Designing a nanobody against a D-alanyl carrier protein

The site on this D-alanyl carrier protein from Bacillaceae poses a problem of mixed chemistry. Its largely helical surface sets exposed hydrophobic side chains beside several carboxylates, so a binder has to cover the greasy parts without leaving polar groups buried and unpaired.

Target sequence: MEKQDIINLLAEICQDDVVKEDPNIDLFETGLLDSFGTINFLVEVDERFGINIPITEFNREEWNTPNNIAEKLAEHQ

Starting nanobody (VHH): QVQLQESGGGLVQPGGSLRLSCAASGRIPSNRFMSWFRQAPGKEREFVAVAIRIFGIRFYADSVQGRFTVSRDDAKNTVYLQMNSLKPEDTAVYYCAINRYVGRLSSAEYWGQGTQVTVSA

Structure prediction before any mutation:
Amino acid sequence: MEKQDIINLLAEICQDDVVKEDPNIDLFETGLLDSFGTINFLVEVDERFGINIPITEFNREEWNTPNNIAEKLAEHQ
Amino acid sequence: QVQLQESGGGLVQPGGSLRLSCAASGRIPSNRFMSWFRQAPGKEREFVAVAIRIFGIRFYADSVQGRFTVSRDDAKNTVYLQMNSLKPEDTAVYYCAINRYVGRLSSAEYWGQGTQVTVSA
């Protein structure tokens, strides 16, 4: 799993390539990611990379940008 | 190839109940979701409910929260929608769909034919 794979998936889920252009954008404050988007993302992360993140671990303060999300997922490898 | 068949619709009085079923033929990948949508006359098709197995959670449209319950029987490849306290505004054709992404109408890959629910005095 590479960081770019996570950013590409987030851009797909958020339906906006700004995620690729600014990987420090706050996904929740901008409305790019909501509850459905979070679920869709975590399901795809499990399917594509075999990483299972409990939904209760995913929070808006720590998992708020593409870069932070990629770092958190790397910690679970 | 997946085919979807809804059943259980009908005519009911306000305050009544109906239970819809959607049976799927074929295998559904783990990153796909069986969801309920509905379309009232003259309106756009809208999300109603989904049960997400991997997390054991259920989502509902605000308009049906507390009145509708979605459930699954994985052995029968079937999802159910229990509709209680029905209102005239619940009148619609109810569709089962298989979506790539939860909550995204445009991600629906397969649709059933629909089952009519009519709530009228």

Both chains are numbered sequentially, without an antibody numbering scheme, and substitutions always refer to the binder. Every structure and binding effect here, however plausible, is a computed prediction and has not been measured. The starting nanobody is the current lead until a variant outperforms it.

Design 1. With Y101T in place, predicted binding is far weaker than for the current lead. Tyr101 in CDR3 hydrogen-bonds to the target's Glu12 and lies against Glu12, Ile13, Asn40 and Glu44. The threonine variant has no reliable docked structure. Threonine keeps a hydroxyl but has neither the reach nor the flat ring, which probably explains the loss.

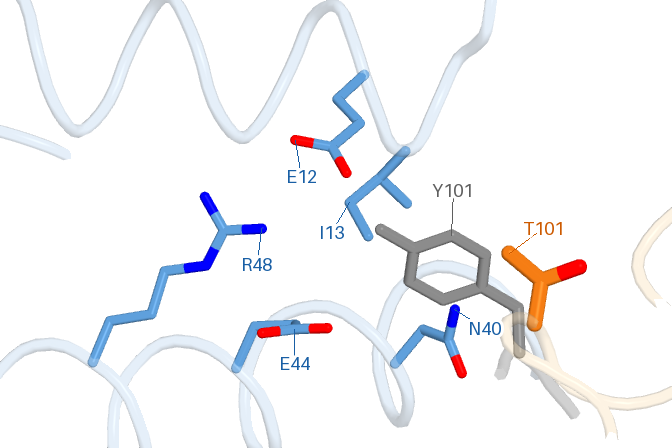
Y101T near target Glu12, Ile13, Asn40 and Glu44, with the old side chain gray, the new one orange and target residues blue. The close-ups each come from a single predicted structure, whose polar contacts are dashed; a bond that most other predictions lack is treated as absent in the text.

Design 2. The bottom line on I54L is that predicted binding is essentially unaffected. Ile54 in CDR2 rests against the target's Asp46, and leucine, with its branch one carbon farther out, also reaches Val43. That extra hydrophobic contact brings no evident benefit, and the lead stands.

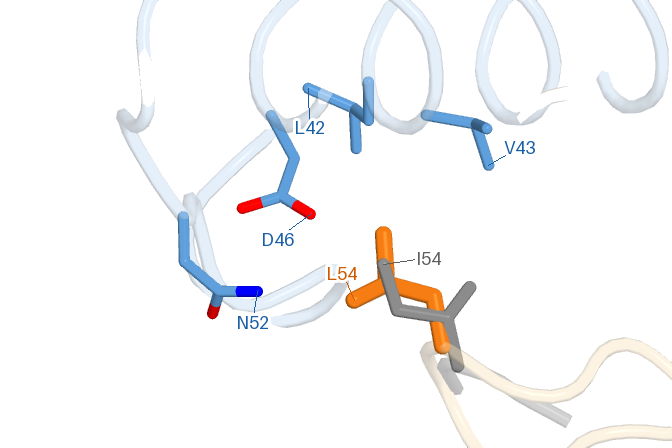
I54L beside target Leu42, Val43 and Asp46.

Design 3. In silico, the affinity of the F33V/V102I variant declines relative to the current lead. In CDR1, Phe33 covers the target's Val43, whereas the shorter valine makes no lasting contact. In CDR3, Ile102 keeps valine's contact with target Phe36 and its backbone hydrogen bond to Asn40, and adds Ile39. The binder's Phe55 also picks up target Ile55. Uncovering Val43 may outweigh these gains, though the substitutions are not separated. Neither is kept.

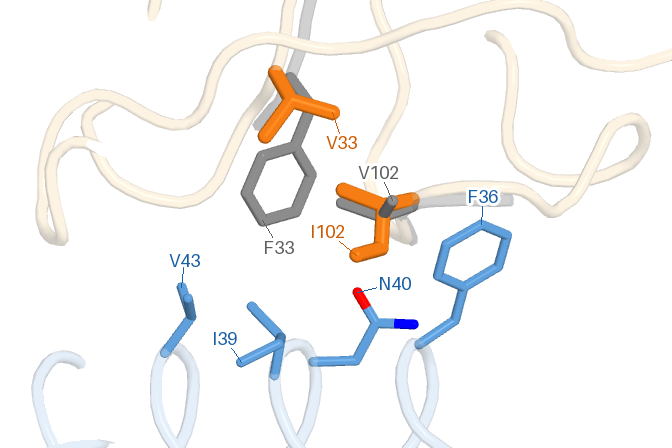
V102I and F33V with target Phe36, Ile39, Asn40 and Val43.

Design 4. Bearing F33H, the binder is predicted to hold the target about as strongly as the current lead does. Histidine still lies on the target's Val43, suggesting that a smaller, more polar ring can do this job. In CDR2, Phe55 and Ile57 both lose target Ile39, while Ile57 gains target Ile55. Phe33 stays.

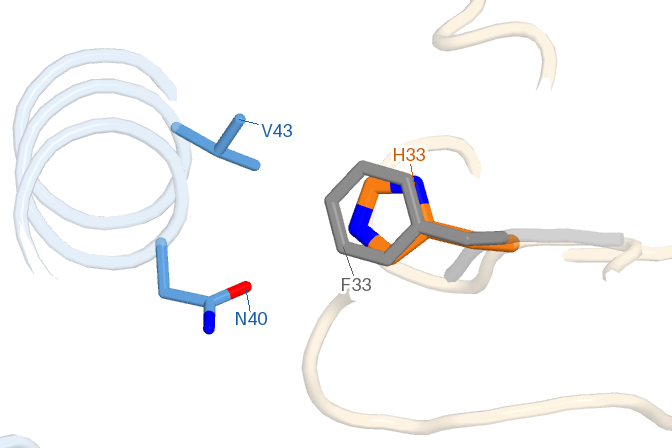
F33H next to target Asn40 and Val43.

Design 5. With S30Q and Y101Q in place, modelled binding is much weaker. Ser30 in CDR1 hydrogen-bonds to the target's Glu47, but Gln30 finds no steady partner. Gln101 touches only target Asn40, giving up the Glu12 hydrogen bond and the rest of the tyrosine's packing. Design 1 makes position 101 the likelier culprit, and both substitutions are dropped.

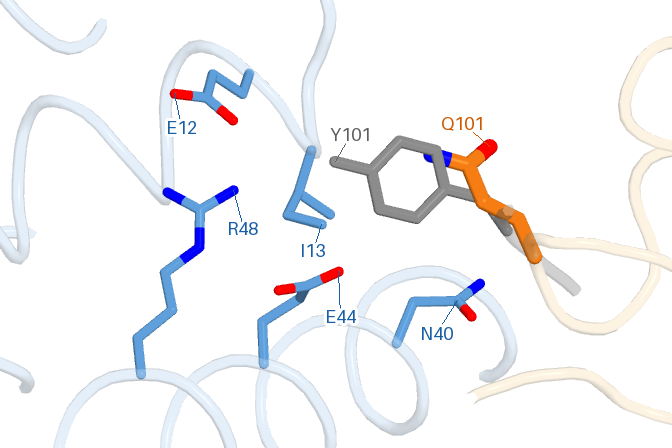
Y101Q among target Glu12, Ile13, Asn40 and Glu44.

Design 6. For F55Y with V102I, the bottom line is improved predicted binding. Phe55 lies across the target's Ile39, Leu42 and Val43. Tyrosine keeps only Leu42 of these, but its hydroxyl hydrogen-bonds to the backbone of target Ile53. Ile102 retains its backbone bond to Asn40 and packs against Phe36, Ile39 and Asn40, while the binder's Ile57 loses Ile39. Plausibly the hydroxyl anchors CDR2 as the larger Ile102 takes over covering Ile39, but the credit belongs to the pair. This becomes the current lead.

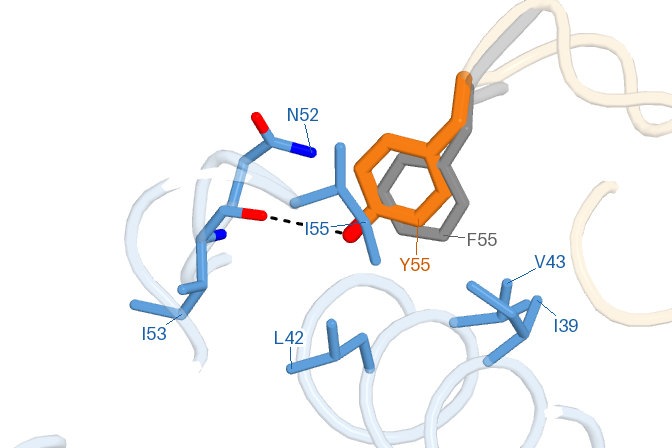
F55Y with target Ile39, Leu42, Val43 and Ile53.

Design 7. The computed affinity of the N31F variant is on par with the current lead. Asn31 in CDR1 hydrogen-bonds to the target's Glu44 and touches Glu47. Phenylalanine gives up that bond and spreads over Val43, Asp46 and Glu47. The bond from binder Ser30 to Glu47 also goes, along with some packing by Tyr55 and Ile102. New surface seems merely to offset these losses, so Asn31 remains.

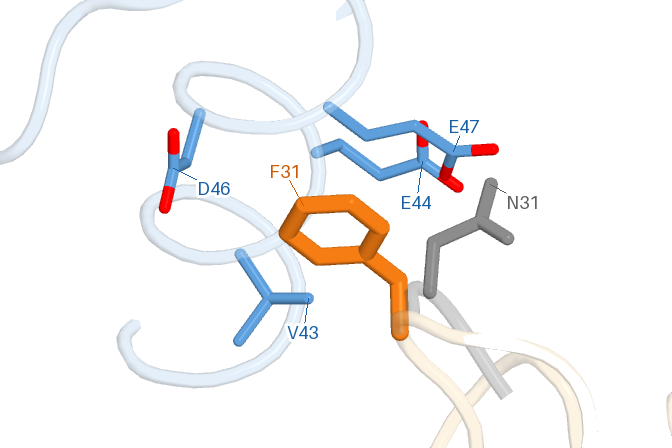
N31F beside target Val43, Glu44, Asp46 and Glu47.

Design 8. Carrying S30R and F59Y, the binder is expected to bind with much the same strength. Arg30 replaces serine's hydrogen bond with salt bridges to the target's Asp46 and Glu47. Tyr59 in CDR2 sits on target Phe36 and Ile39 just as phenylalanine does, and binder Ile54 gains Val43. Exposed salt bridges often barely repay the cost of displacing water, which may be the case here. The lead is unchanged.

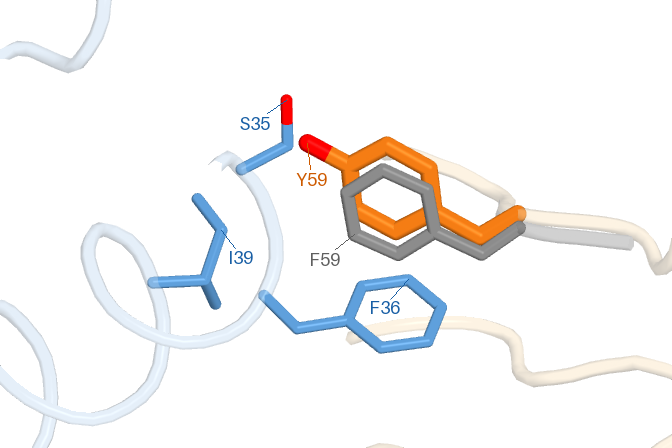
F59Y near target Ser35, Phe36 and Ile39.

Design 9. With N31Y and I102Y in place, predicted binding falls far below the current lead. No trustworthy complex emerges, so there are no new contacts to read. Since position 31 accepts a ring in design 7, I suspect Tyr102, which may be too bulky where isoleucine fits against the target's Phe36, Ile39 and Asn40. Neither is retained.

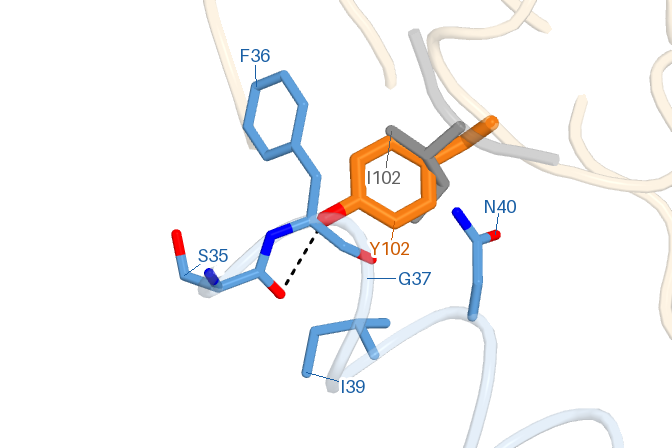
I102Y with target Phe36, Ile39 and Asn40.

Design 10. The verdict on F33L with Y101V is much poorer predicted binding. Again the binder cannot be placed with confidence. Both rings are gone, one from the target's Val43 and one from the patch around Glu12 and Ile13. Valine is as short as the threonine of design 1 and could account for the result, leaving Leu33 hard to judge. The lead stands.

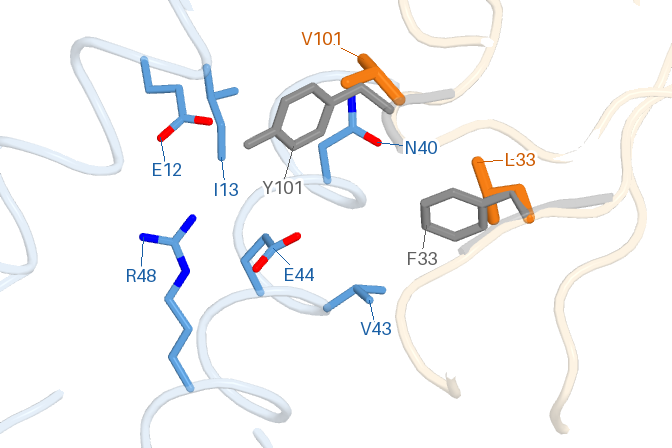
Y101V and F33L laid onto the earlier design's pose, near target Glu12, Ile13, Asn40 and Val43.

Design 11. In silico, the Y55I/Y101F variant's affinity drops sharply. The binder's Ile55 touches only target Ile39, losing Leu42 and the bond to the Ile53 backbone. Phe101 still lies against target Glu12, Ile13 and Asn40, but loses Glu44 and cannot hydrogen-bond to Glu12. With both hydroxyls and one ring removed together, the cost cannot be apportioned. Both tyrosines stay.

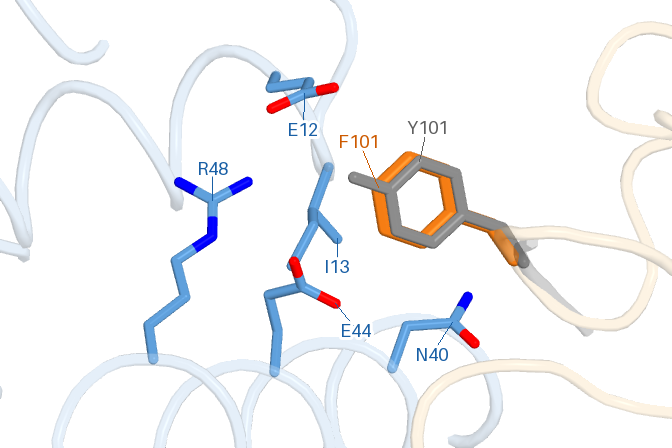
Y101F beside target Glu12, Ile13, Asn40 and Glu44.

Design 12. Bearing R104K, the binder is predicted to bind less strongly. Arg104 in CDR3 hydrogen-bonds to the backbone of the target's Ile13 and leans on Gln15. Lysine keeps the charge and the Gln15 contact, but hydrogen-bonds to Gln15 instead of that backbone. The longer reach and multiple donors of arginine therefore seem to matter beyond charge alone, and it is kept.

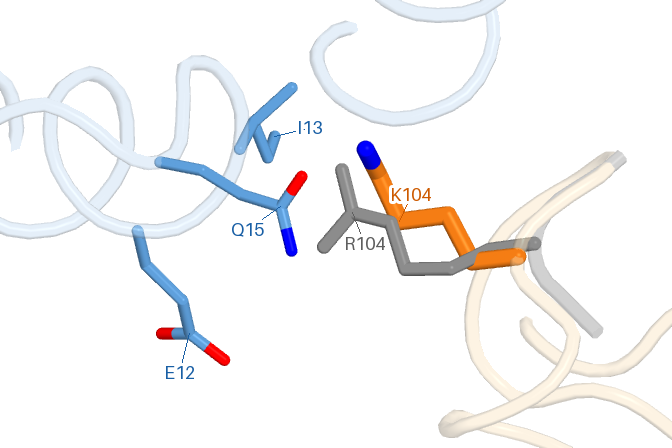
R104K near target Glu12, Ile13 and Gln15.

Design 13. With I52T in place, modelled binding is stronger than for the current lead. Ile52 in CDR2 packs against the target's Ile39, which threonine only grazes, so the local contact does not explain the gain. Elsewhere, binder Tyr55 reaches target Val43 and Arg104 adds a hydrogen bond to the Glu12 backbone. The smaller residue may let the loops settle more comfortably. This is now the current lead.

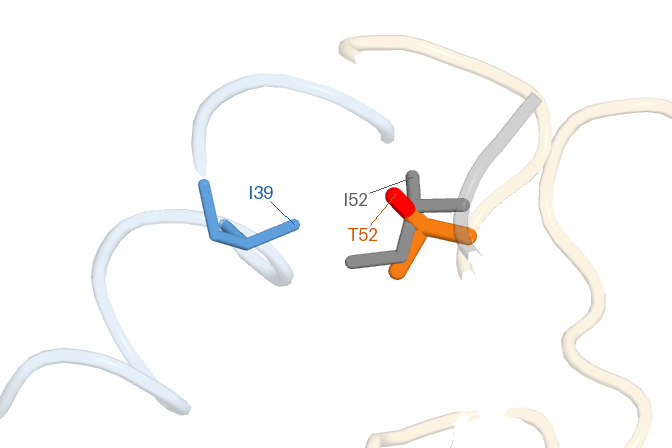
I52T next to target Ile39.

Design 14. The bottom line on F59T with R104N is far poorer predicted binding. In the current lead, Phe59 spans the target's Ser35, Phe36 and Ile39, while threonine reaches only Phe36. Arg104 bonds to Gln15 and the backbones of Glu12 and Ile13, while asparagine just brushes Gln15. Binder Ile102 also loses packing on Asn40. Both replacements look too short, and both are discarded.

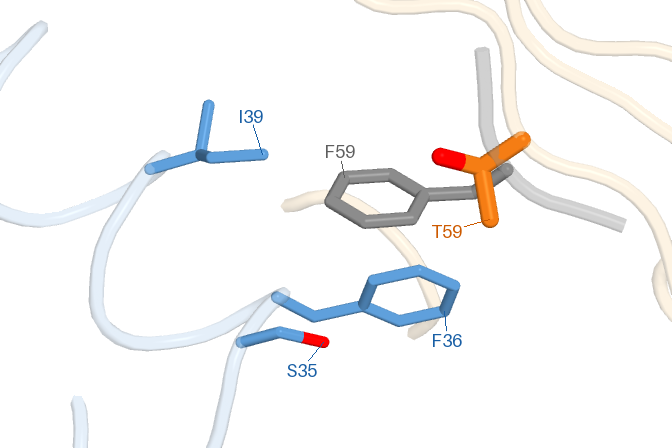
F59T with target Ser35, Phe36 and Ile39.

Design 15. The computed affinity of the F59I/Y101N variant declines steeply. Ile59 holds only the target's Phe36, and Asn101 scarcely meets Ile13 and Asn40. CDR3 appears to loosen, as Arg100 loses its salt bridge to target Glu44 and Arg104 its bond to the Glu12 backbone. New packing by binder Asn31, Phe33 and Ile54, and removal of Arg100 from beside the like-charged target Arg48, do not compensate. The lead is unchanged.

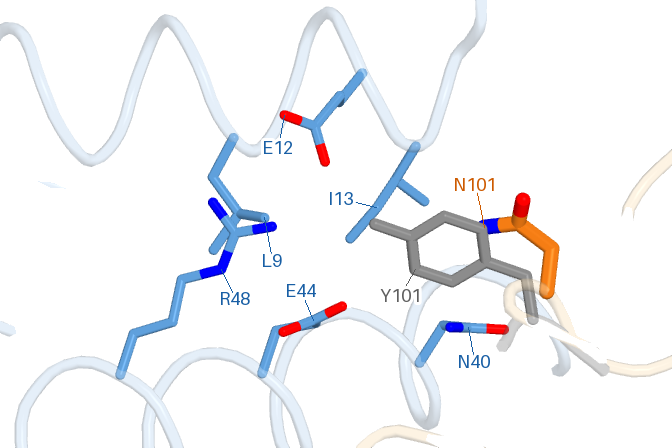
Y101N among target Glu12, Ile13, Asn40 and Glu44.

Design 16. Bearing I54L and L105A, the binder is predicted to bind more strongly. Ile54 now touches the target's Val43, and leucine covers both Val43 and Asp46. Neither residue at position 105 in CDR3 makes a steady target contact. Binder Asn31 gains packing on Glu44, while Tyr55 loses Val43, Tyr101 loses Glu44 and Arg104 loses the Glu12 backbone bond. These contacts offer no clear explanation. I54L alone is neutral in design 2, so an indirect effect of Ala105 is possible, but the background has changed since then. Both substitutions are kept.

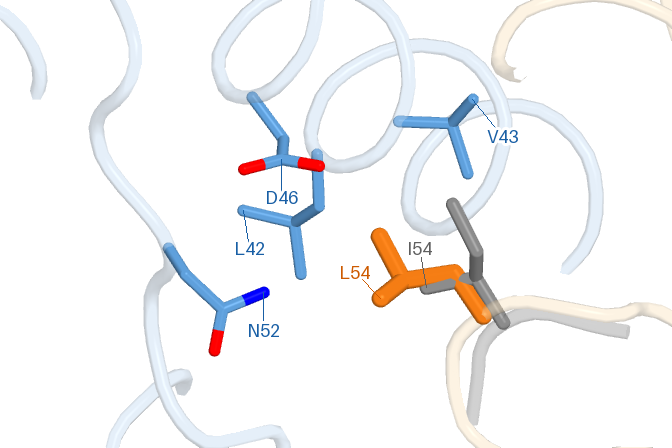
I54L near target Leu42, Val43, Asp46 and Asn52.

Design 16 is the best overall, carrying I52T, I54L, F55Y, V102I and L105A. Its interface is modelled with confidence, and its predicted binding is far better than that of the starting nanobody.

Final sequence: QVQLQESGGGLVQPGGSLRLSCAASGRIPSNRFMSWFRQAPGKEREFVAVATRLYGIRFYADSVQGRFTVSRDDAKNTVYLQMNSLKPEDTAVYYCAINRYIGRASSAEYWGQGTQVTVSA

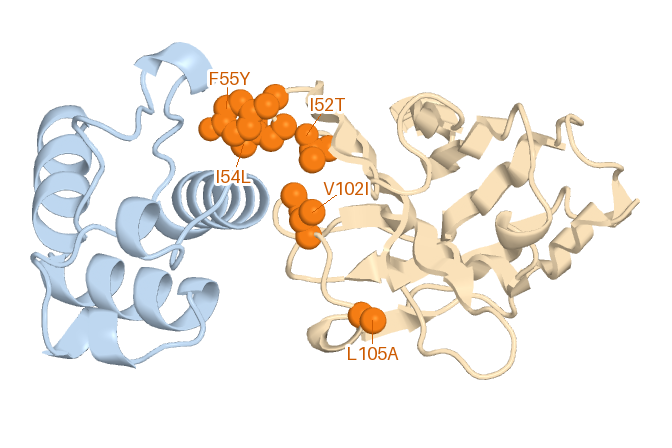
The whole final complex, with the target pale blue, the binder pale orange and side chains that differ from the start as orange spheres.

The predictions favor a binder that covers the target's Phe36, Ile39 and Val43 and secures the margins with hydrogen bonds. In CDR3, that means tyrosine at 101 reaching Glu12, arginine at 104 reaching the Ile13 backbone, and a branched aliphatic residue at 102 with its backbone bonded to Asn40. Arg100 supplies a salt bridge to Glu44, though it is never varied. Rings suit position 33 over Val43 and position 59 over Phe36 and Ile39, as well as 55, where tyrosine can bond to the Ile53 backbone. Threonine is preferred to isoleucine at 52, and Leu54 with Ala105 helps as a pair.

The predictions argue most firmly against giving up Tyr101, since every design that does so fares far worse. They also disfavor shortening Arg104 and, on evidence from paired substitutions only, putting small side chains at 33 or 59 or a bulky ring at 102. Extra charge or bulk at 30 and 31, along the target's acidic edge, brings no predicted gain.